Designing a minibinder against indolepyruvate oxidoreductase subunit IorB

The target is indolepyruvate oxidoreductase subunit IorB: MQTVNILITGVGGQGTILAGRILAKCALEAGFDVKSNELHGMAQRGGSVTCHVRFGDKVFSPMIPAGEADFMLAMEELEALRYLSHMKKRAFIVMNNRNITPTGLENKPDAYPKEIQKKIEELHFKIKAFDAQKIAQECGSIKIENMVLLGALSKQLPIKEEIWQNVIKSSVPPKTIDINLAAFAKGRES

The starting minibinder is: GKPLTLEEALETFDEAEEIIKEVFSDIAKDNGLSEEEYEELMREFLEEFYADFEAEFQAKENQ

Folding the sequences together gives this model.
């Protein structure tokens, strides 16, 4: 099996790291070789968080080479745009229609740009975009939007749903297991 | 999908940069930002975008 390269992007507080850890653990439980890395802001003031997750028969390094990502899981639209050069031609992007106000616009209501999804689609990427925060709220908390997005991504990966469910149960606080599993299931239906 | 060549990665980078500039131009118009405010906001966002690409370019060259 060729290495599958997944880039997970977001800003602090969106559960990017947990999503990456769950994905890596699921790939390991499925019997793949797995390597991953977590990057925080690069000593810059951006608040950007990325996770590189790679799995297959043999994985040689934890970092995805530029232009070799098969999938992006984007927690936030502007962060998706920031990392497009990491993606293969016709790579698949699961994108949250989530807009977190950039630094410098806190005093301007509704300042977040529109049509980012449309502009990305014009570059011929495959994209699945939806409001994961709304779905997460319906499941009981906006804080589980990462599980909704992970659910949507999971449909594209060669990992059985049961493995995802078991890893989620062991990876989230016990009192939140039910809402995290519901959010994941809703994501698979999206 | 096939991996991008270095030239194709640079091409995608240029296209993404253009979209970023269009997006921040739209932000400026929608919010009545001065040209200076727009340029500062765009610069802050682009600093990490450029730094990230330069780091990946260097890593790719070393392999």
């Amino acid at each position: 099996m060729q290495t599958v390269n997944i880039l997970i992007t977001g800003v602090g507080g969106q559960g990017t790291i947990l999503a990456g850890r769950i994905l890596a653990k699921c790939a390991l439980e499925a019997g793949f070789d797995v390597k991953s890395n977590e990057l925080h802001g690069m000593a810059q003031r951006g608040g950007s968080v990325t996770c590189h997750v790679r799995f297959g028969d043999k994985v040689f390094s934890p970092m995805i080479p530029a232009g070799e990502a098969d999938f992006m899981l984007a927690m936030e639209e502007l962060e998706a745009l920031r990392y497009l050069s990491h993606m293969k031609k016709r790579a698949f992007i699961v994108m949250n229609n989530r807009n977190i106000t950039p630094t410098g616009l806190e005093n301007k209501p509704d300042a977040y740009p529109k049509e980012i999804q449309k502009k990305i689609e014009e570059l011929h990427f495959k994209i699945k975009a939806f409001d994961a925060q709304k779905i997460a709220q319906e499941c009981g908390s906006i804080k589980i939007e990462n599980m909704v997005l992970l659910g949507a991504l999971s449909k594209q990966l060669p990992i059985k749903e049961e493995i995802w469910q078991n890893v989620i149960k062991s990876s989230v606080p016990p009192k939140t297991i039910d809402i995290n599993l519901a959010a994941f299931a809703k994501g698979r239906e999206s | 999908g096939k991996p991008l060549t270095l030239e194709e990665a640079l091409e995608t980078f240029d296209e993404a940069e253009e979209i970023i500039k269009e997006v921040f131009s739209d932000i400026a118009k929608d919010n009545g930002l001065s040209e200076e405010e727009y340029e500062e906001l765009m610069r802050e966002f682009l600093e990490e975008f450029y730094a990230d690409f330069e780091a990946e370019f260097q890593a790719k060259e070393n392999q």

All structures and binding effects described here are computed, not measured.

Round 1. Ile19 to Trp in the binder's first helix, with Glu48 to Arg in its second: predicted binding deteriorates versus the starting design. Neither version settles into a reliable pose on the target, so contacts cannot explain the difference. The starting sequence remains the working design.

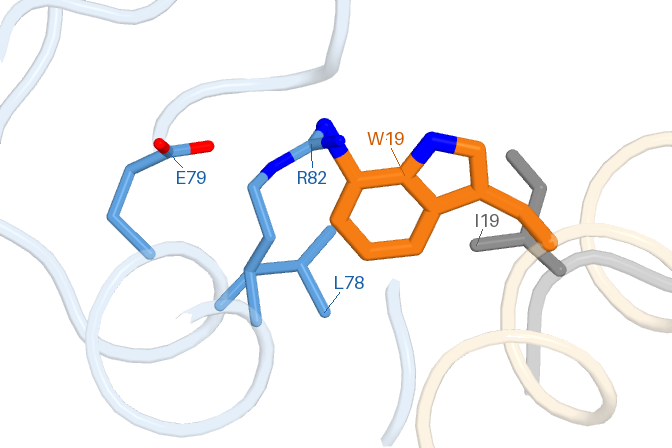
Ile19 to Trp near target Leu78, Glu79 and Arg82, with the old binder laid onto the new pose; the old side chain is gray, the new one orange and target residues blue. Here and below, any dashes link polar atoms that lie close in one sampled model; the text follows the consensus of the predictions, so the two can differ.

Round 2. Under Asp52 to Ala, in the second helix, the predicted affinity of this binder moves upward. A credible pose emerges, with Ala52 resting against target Tyr83. A small methyl group plausibly suits this aromatic neighbor better than a carboxylate, which is costly to shield from water. Ala52 is carried forward.

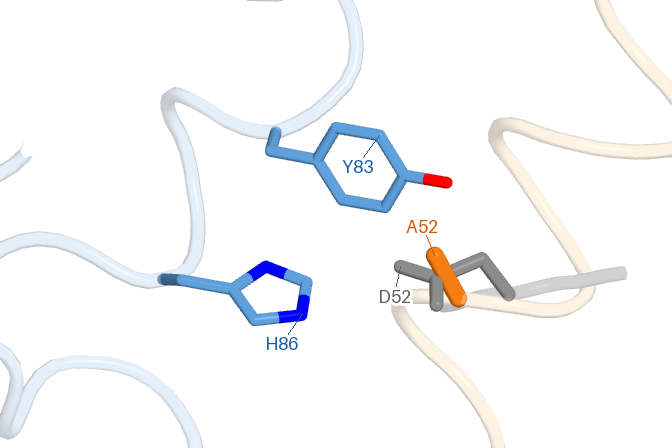
Asp52 to Ala, shown with target Tyr83 and His86.

Round 3. If the binder is given Lys2 to Arg, Pro3 to Val and Val23 to Ile, it is expected to bind the target worse. Beforehand, in the opening loop, Lys2 grazes target Lys88 and Lys89 while Pro3 lies against target Glu68 and Lys88. Val23, in the first helix, touches target Pro113 and Lys119. The variant has no dependable pose, leaving the cause unclear, and is dropped.

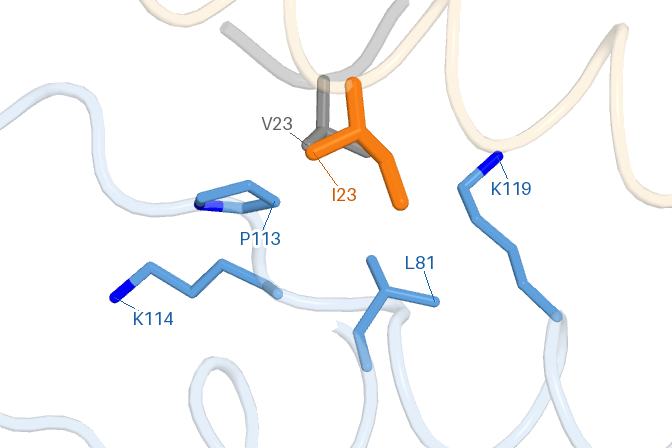
Val23 to Ile, shown with target Leu81, Pro113, Lys114 and Lys119.

Round 4. As a result of Lys2 to Glu, Val23 to Leu and Phe49 to Met, computed affinity increases sharply. Glu2 forms a backbone-to-backbone hydrogen bond with target Lys89, and its negative charge may suit this lysine-rich loop. Leu23 still meets target Pro113, and Met49, in the second helix, takes over the packing on target Arg82. Binder Thr12 and Glu56 newly reach target Leu84 and Ser85, respectively, although Pro3 and Glu48 lose some contact. All three mutations are kept and share the credit.

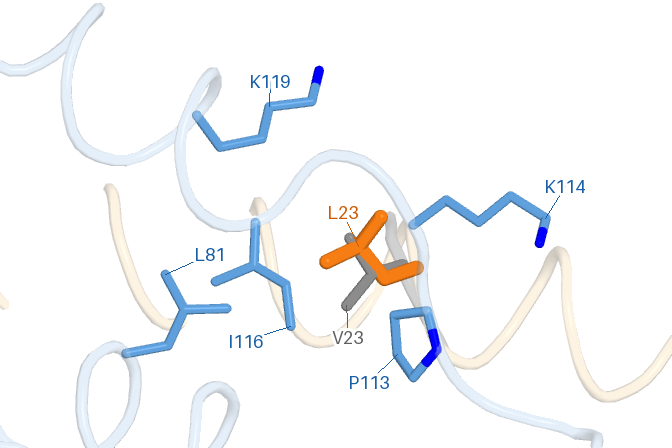
Val23 to Leu, shown with target Leu81, Pro113, Lys114, Ile116 and Lys119.

Round 5. Pro3 to Leu, Ala16 to Gly, Glu22 to Arg and Glu48 to Thr: predicted binding deteriorates severely versus the working design. The pose becomes uncertain. Previously, Pro3 touched target Lys88, Ala16 touched target Leu84, and Glu48 lay against target Gly41 and Arg82 while hydrogen bonding to the backbone of target Ser48. Glycine could weaken the first helix, and Arg22 could repel nearby target Lys119, but neither idea is tested alone. The set is discarded.

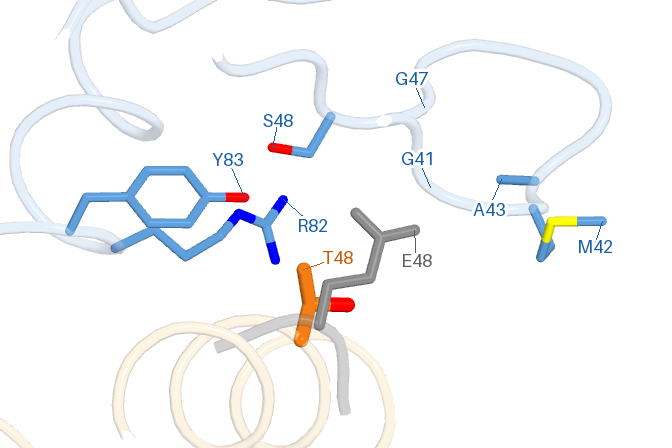
Glu48 to Thr, with the variant laid onto the earlier pose, near target Gly41, Met42, Ala43, Ser48 and Arg82.

Round 6. Under Asn31 to His and Glu56 to Ala, the modelled affinity moves upward. Late in the first helix, position 31 trades target Lys108 for Asp110 and Ala111, and binder Ile27 now reaches Ala111 too. In the second helix, Ala56 gives up the glutamate's hydrogen bonds to target Ser85 and His86. It still packs against target Ala66 and His86 and retains the backbone hydrogen bond with Ala66, so the lost bonds appear dispensable. Both mutations join the working design.

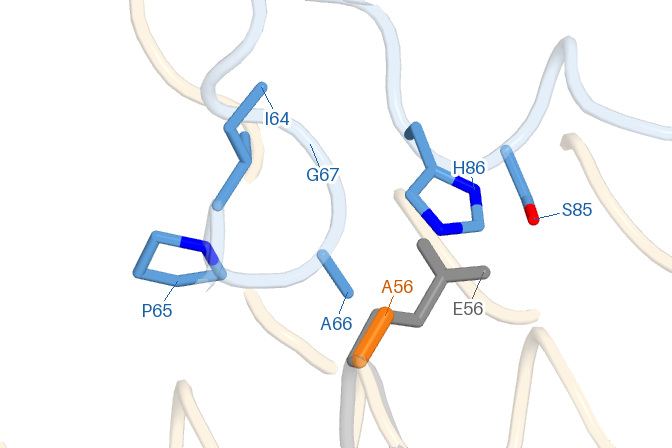
Glu56 to Ala, shown with target Pro65, Ala66, Ser85 and His86.

Round 7. If the binder is given Pro3 to Val and Phe45 to Tyr, it is predicted to bind about as well as before. Val3 adds target Glu68 to the existing contact with Lys88. Tyr45, in the second helix, repeats the phenylalanine's packing on target Leu78 and Arg82 and its backbone hydrogen bond to Arg82. The added hydroxyl finds no evident partner, and neither mutation is adopted.

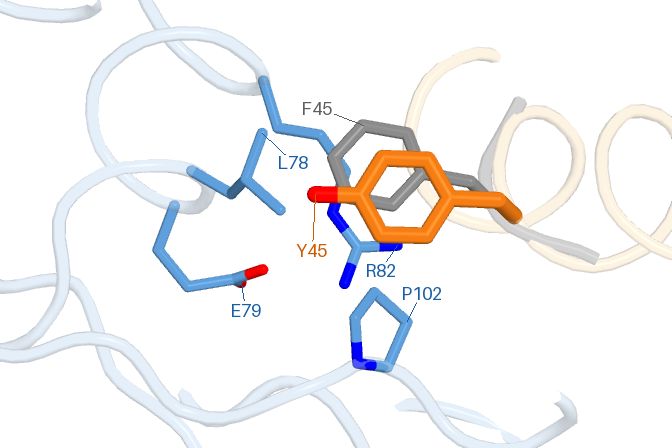
Phe45 to Tyr, shown with target Leu78, Glu79, Arg82 and Pro102.

Round 8. After Phe45 to Tyr and Glu48 to Val, computed affinity roughly holds. This time Tyr45 hydrogen bonds to the backbone of target Leu78 instead of packing against it. Val48 stays on target Arg82 but loses Gly41 and the glutamate's hydrogen bonds to the backbone of target Met42, Ala43 and Ser48. Either those bonds contribute little or the tyrosine offsets their loss. The working design is unchanged.

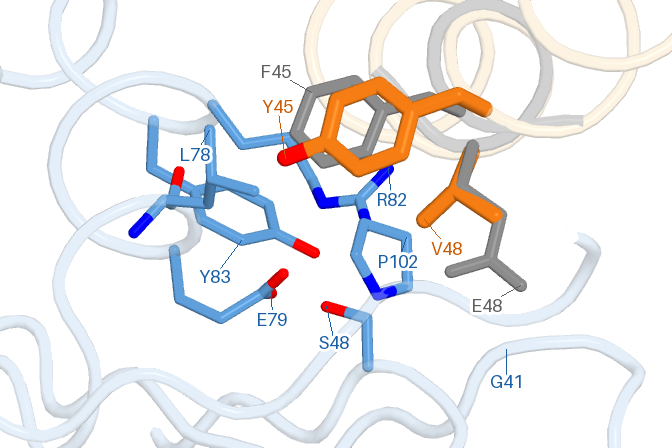
Glu48 to Val and Phe45 to Tyr, shown with target Gly41, Ser48, Leu78, Arg82 and Tyr83.

Round 9. Leu23 to Met, His31 to Pro, Leu41 to Ile and Glu48 to Asp: predicted binding deteriorates versus the working design. Met23 extends to target Lys114 and Ile116, Ile41 adds target Gly104 to Leu105, and Asp48 forms a salt bridge with target Arg82. However, Pro31 leaves target Asp110 and Ala111, and the first helix also loses contacts at Ala16, Glu22 and Ile27. Proline cannot donate a helical backbone hydrogen bond, making it a reasonable but unproven suspect. None of these is kept.

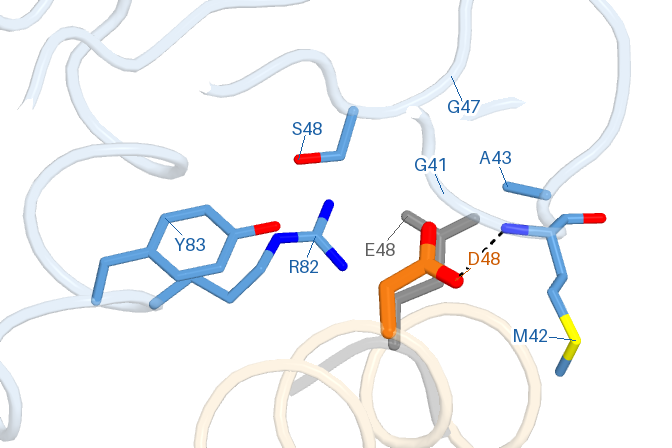
Glu48 to Asp, shown with target Gly41, Met42, Ala43, Ser48 and Arg82.

Round 10. Under Pro3 to Val, Thr12 to Ser, Ile27 to Met and Phe45 to Tyr, the predicted affinity moves upward. Val3 again reaches target Glu68, and Tyr45 hydrogen bonds to the backbone of target Leu78 and Arg82. Ser12 keeps target Ser85 but releases Leu84, while Met27 covers the same target Ala111, Tyr112 and Pro113 as isoleucine did. Binder Leu23 gains target Ile116 and Lys119, whereas Leu4, Ala16 and Ile19 shed contacts. Since Val3 and Tyr45 together were neutral in round 7, the gain probably involves Ser12 or Met27, perhaps by reseating the first helix. All four are carried forward.

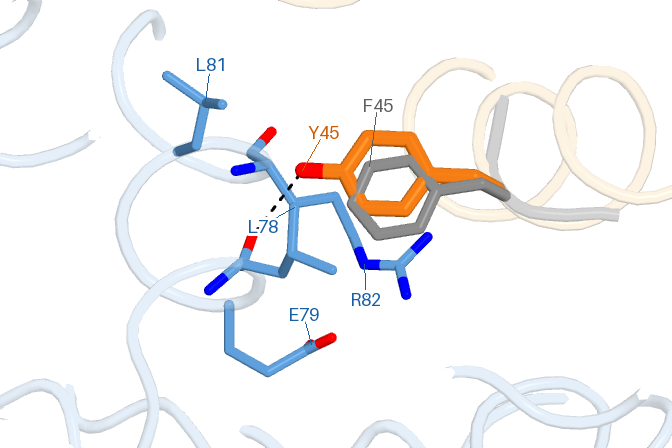
Phe45 to Tyr, shown with target Leu78, Glu79, Leu81 and Arg82.

Round 11. If the binder is given Glu2 to Lys, Ile19 to Leu, Phe24 to Asn and Leu33 to Phe, it is expected to bind far worse. No trustworthy pose remains. Glu2 had bonded to target Lys89, Ile19 had touched target Lys119 and Leu123, and Leu33, between the helices, had met target Leu105 and Lys108. Phe24 had covered target Leu78 and Pro113, a nonpolar patch that asparagine probably fits poorly. Restoring a positive charge beside Lys89 may also hurt. The variant is set aside.

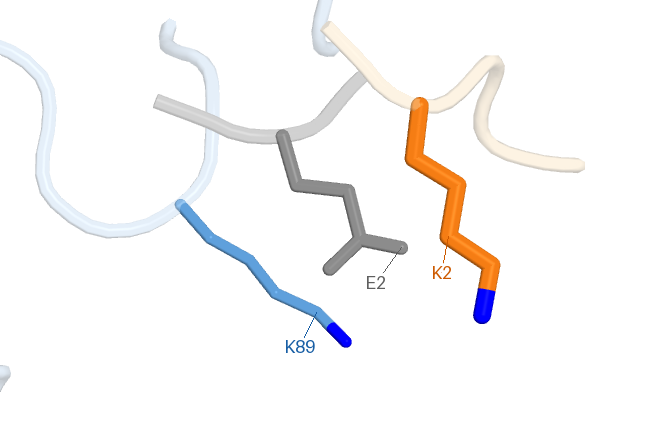
Glu2 to Lys beside target Lys89, with the variant laid onto the earlier pose.

Round 12. With Phe13 to Tyr and Lys21 to Arg, both in the first helix, modelled affinity essentially holds. Either aromatic ring lies against target Ser85, and neither basic side chain engages the target consistently. The interface seems largely indifferent to this pair, and the working design stays as it is.

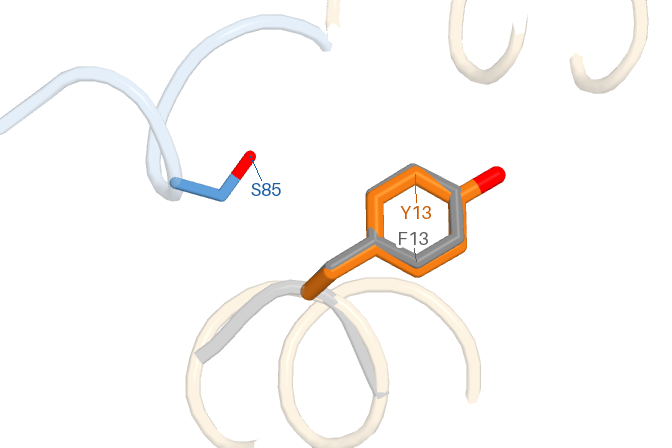
Phe13 to Tyr, shown with target Ser85.

Round 13. Ile19 to Tyr and Ala52 to His: predicted binding deteriorates versus the working design. Tyr19 meets the same target Lys119 and Leu123 as isoleucine. His52 keeps target Tyr83, reaches target Leu39 and Thr50, and hydrogen bonds to Thr50, but binder Leu23 slips off target Ile116. One or both larger side chains may push the helices out of position, so that the added contacts do not pay. Both are rejected.

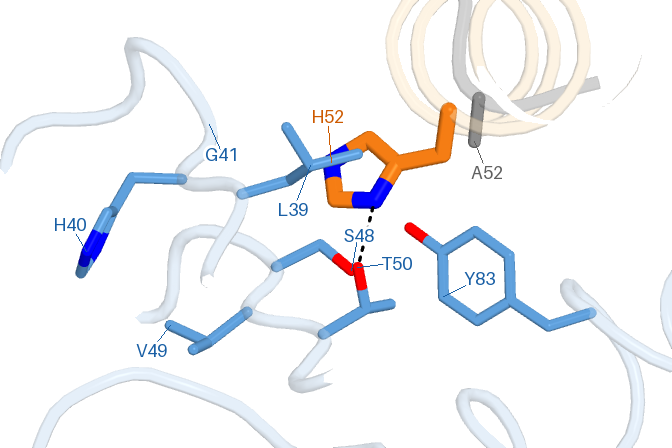
Ala52 to His, shown with target Leu39, Thr50 and Tyr83.

Round 14. Under Phe13 to Tyr alone, the predicted affinity of this binder hardly moves. The ring still rests on target Ser85, and the hydroxyl makes no new hydrogen bond to the target. Together with round 12, this suggests that Lys21 to Arg is also close to neutral. Phe13 stays.

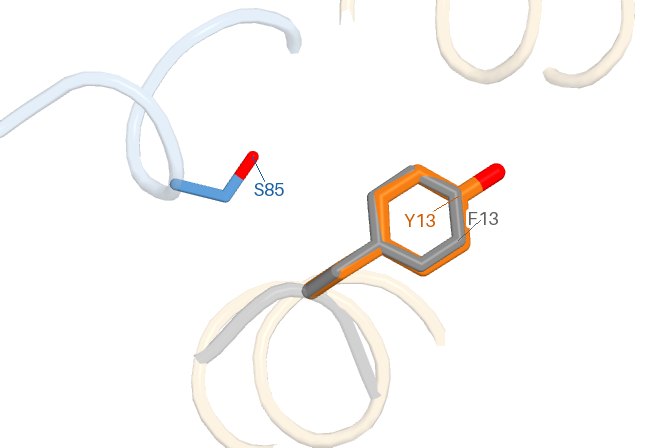
Phe13 to Tyr as a single mutation, beside target Ser85.

Round 15. If the binder is given Ala56 to His, it is predicted to bind much worse. The histidine retains target Ala66 and His86, spreads onto target His52, Met63 and Ile64, and hydrogen bonds to both target histidines and the Ile64 backbone. These contacts do not explain the loss. A rigid polar ring may be harder to accommodate here than either alanine or the earlier, flexible glutamate. Ala56 stays.

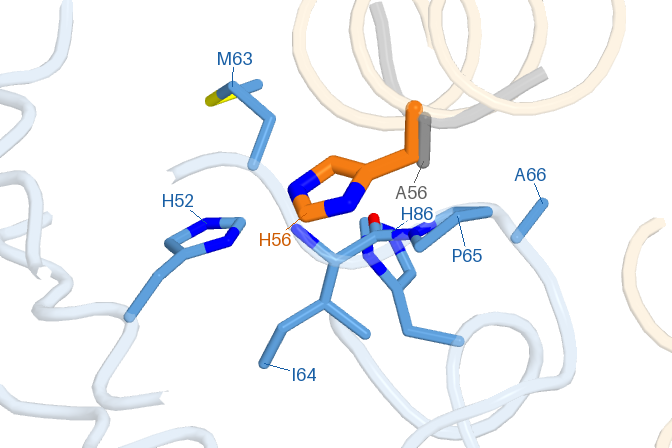
Ala56 to His, shown with target His52, Met63, Ile64, Ala66 and His86.

The best design is the one from round 10, which has a confidently modelled interface and is predicted to bind far better than the start: GEVLTLEEALESFDEAEEIIKELFSDMAKDHGLSEEEYEELMREYLEEMYAAFEAAFQAKENQ

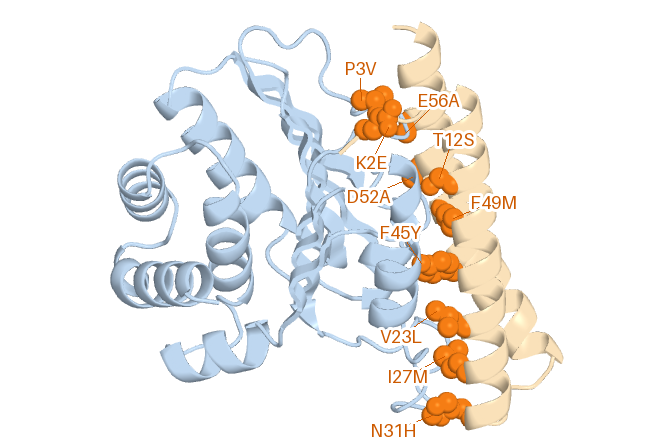
The final complex, with the target pale blue, the binder pale orange and side chains that differ from the start as orange spheres.

The predictions favor alanine at two positions in the binder's second helix: 52, against target Tyr83, and 56, against target Ala66 and His86. Position 52 and the contrast with histidine at 56 have support from single mutations. Nearby, an aromatic residue at 45 covers target Leu78 and Arg82, with Glu48 and Met49 also lying against Arg82. Valine at 48 is tolerated alongside Tyr45.

In the first helix, the predictions favor nonpolar side chains at 19, 23, 24 and 27, facing target Leu78, Ala111 to Pro113, Ile116 and Leu123. His31 extends this surface to target Asp110, while Ser12 and either Phe or Tyr at 13 meet target Ser85. Acidic residues complement the target's lysines: Glu2 and Glu8 at Lys89, Glu22 at Lys119 and Glu37 at Lys108. These preferences rest on grouped mutations or the final model alone, apart from the choice at 13.

The predictions argue most directly against Asp52 and His56 in the binder. More tentatively, they disfavor a positive charge at 2, glycine or proline within the first helix, a polar residue at 24, and larger rings at 19 or 52. Extra contacts alone are a poor guide, since several variants gain them and still lose predicted affinity.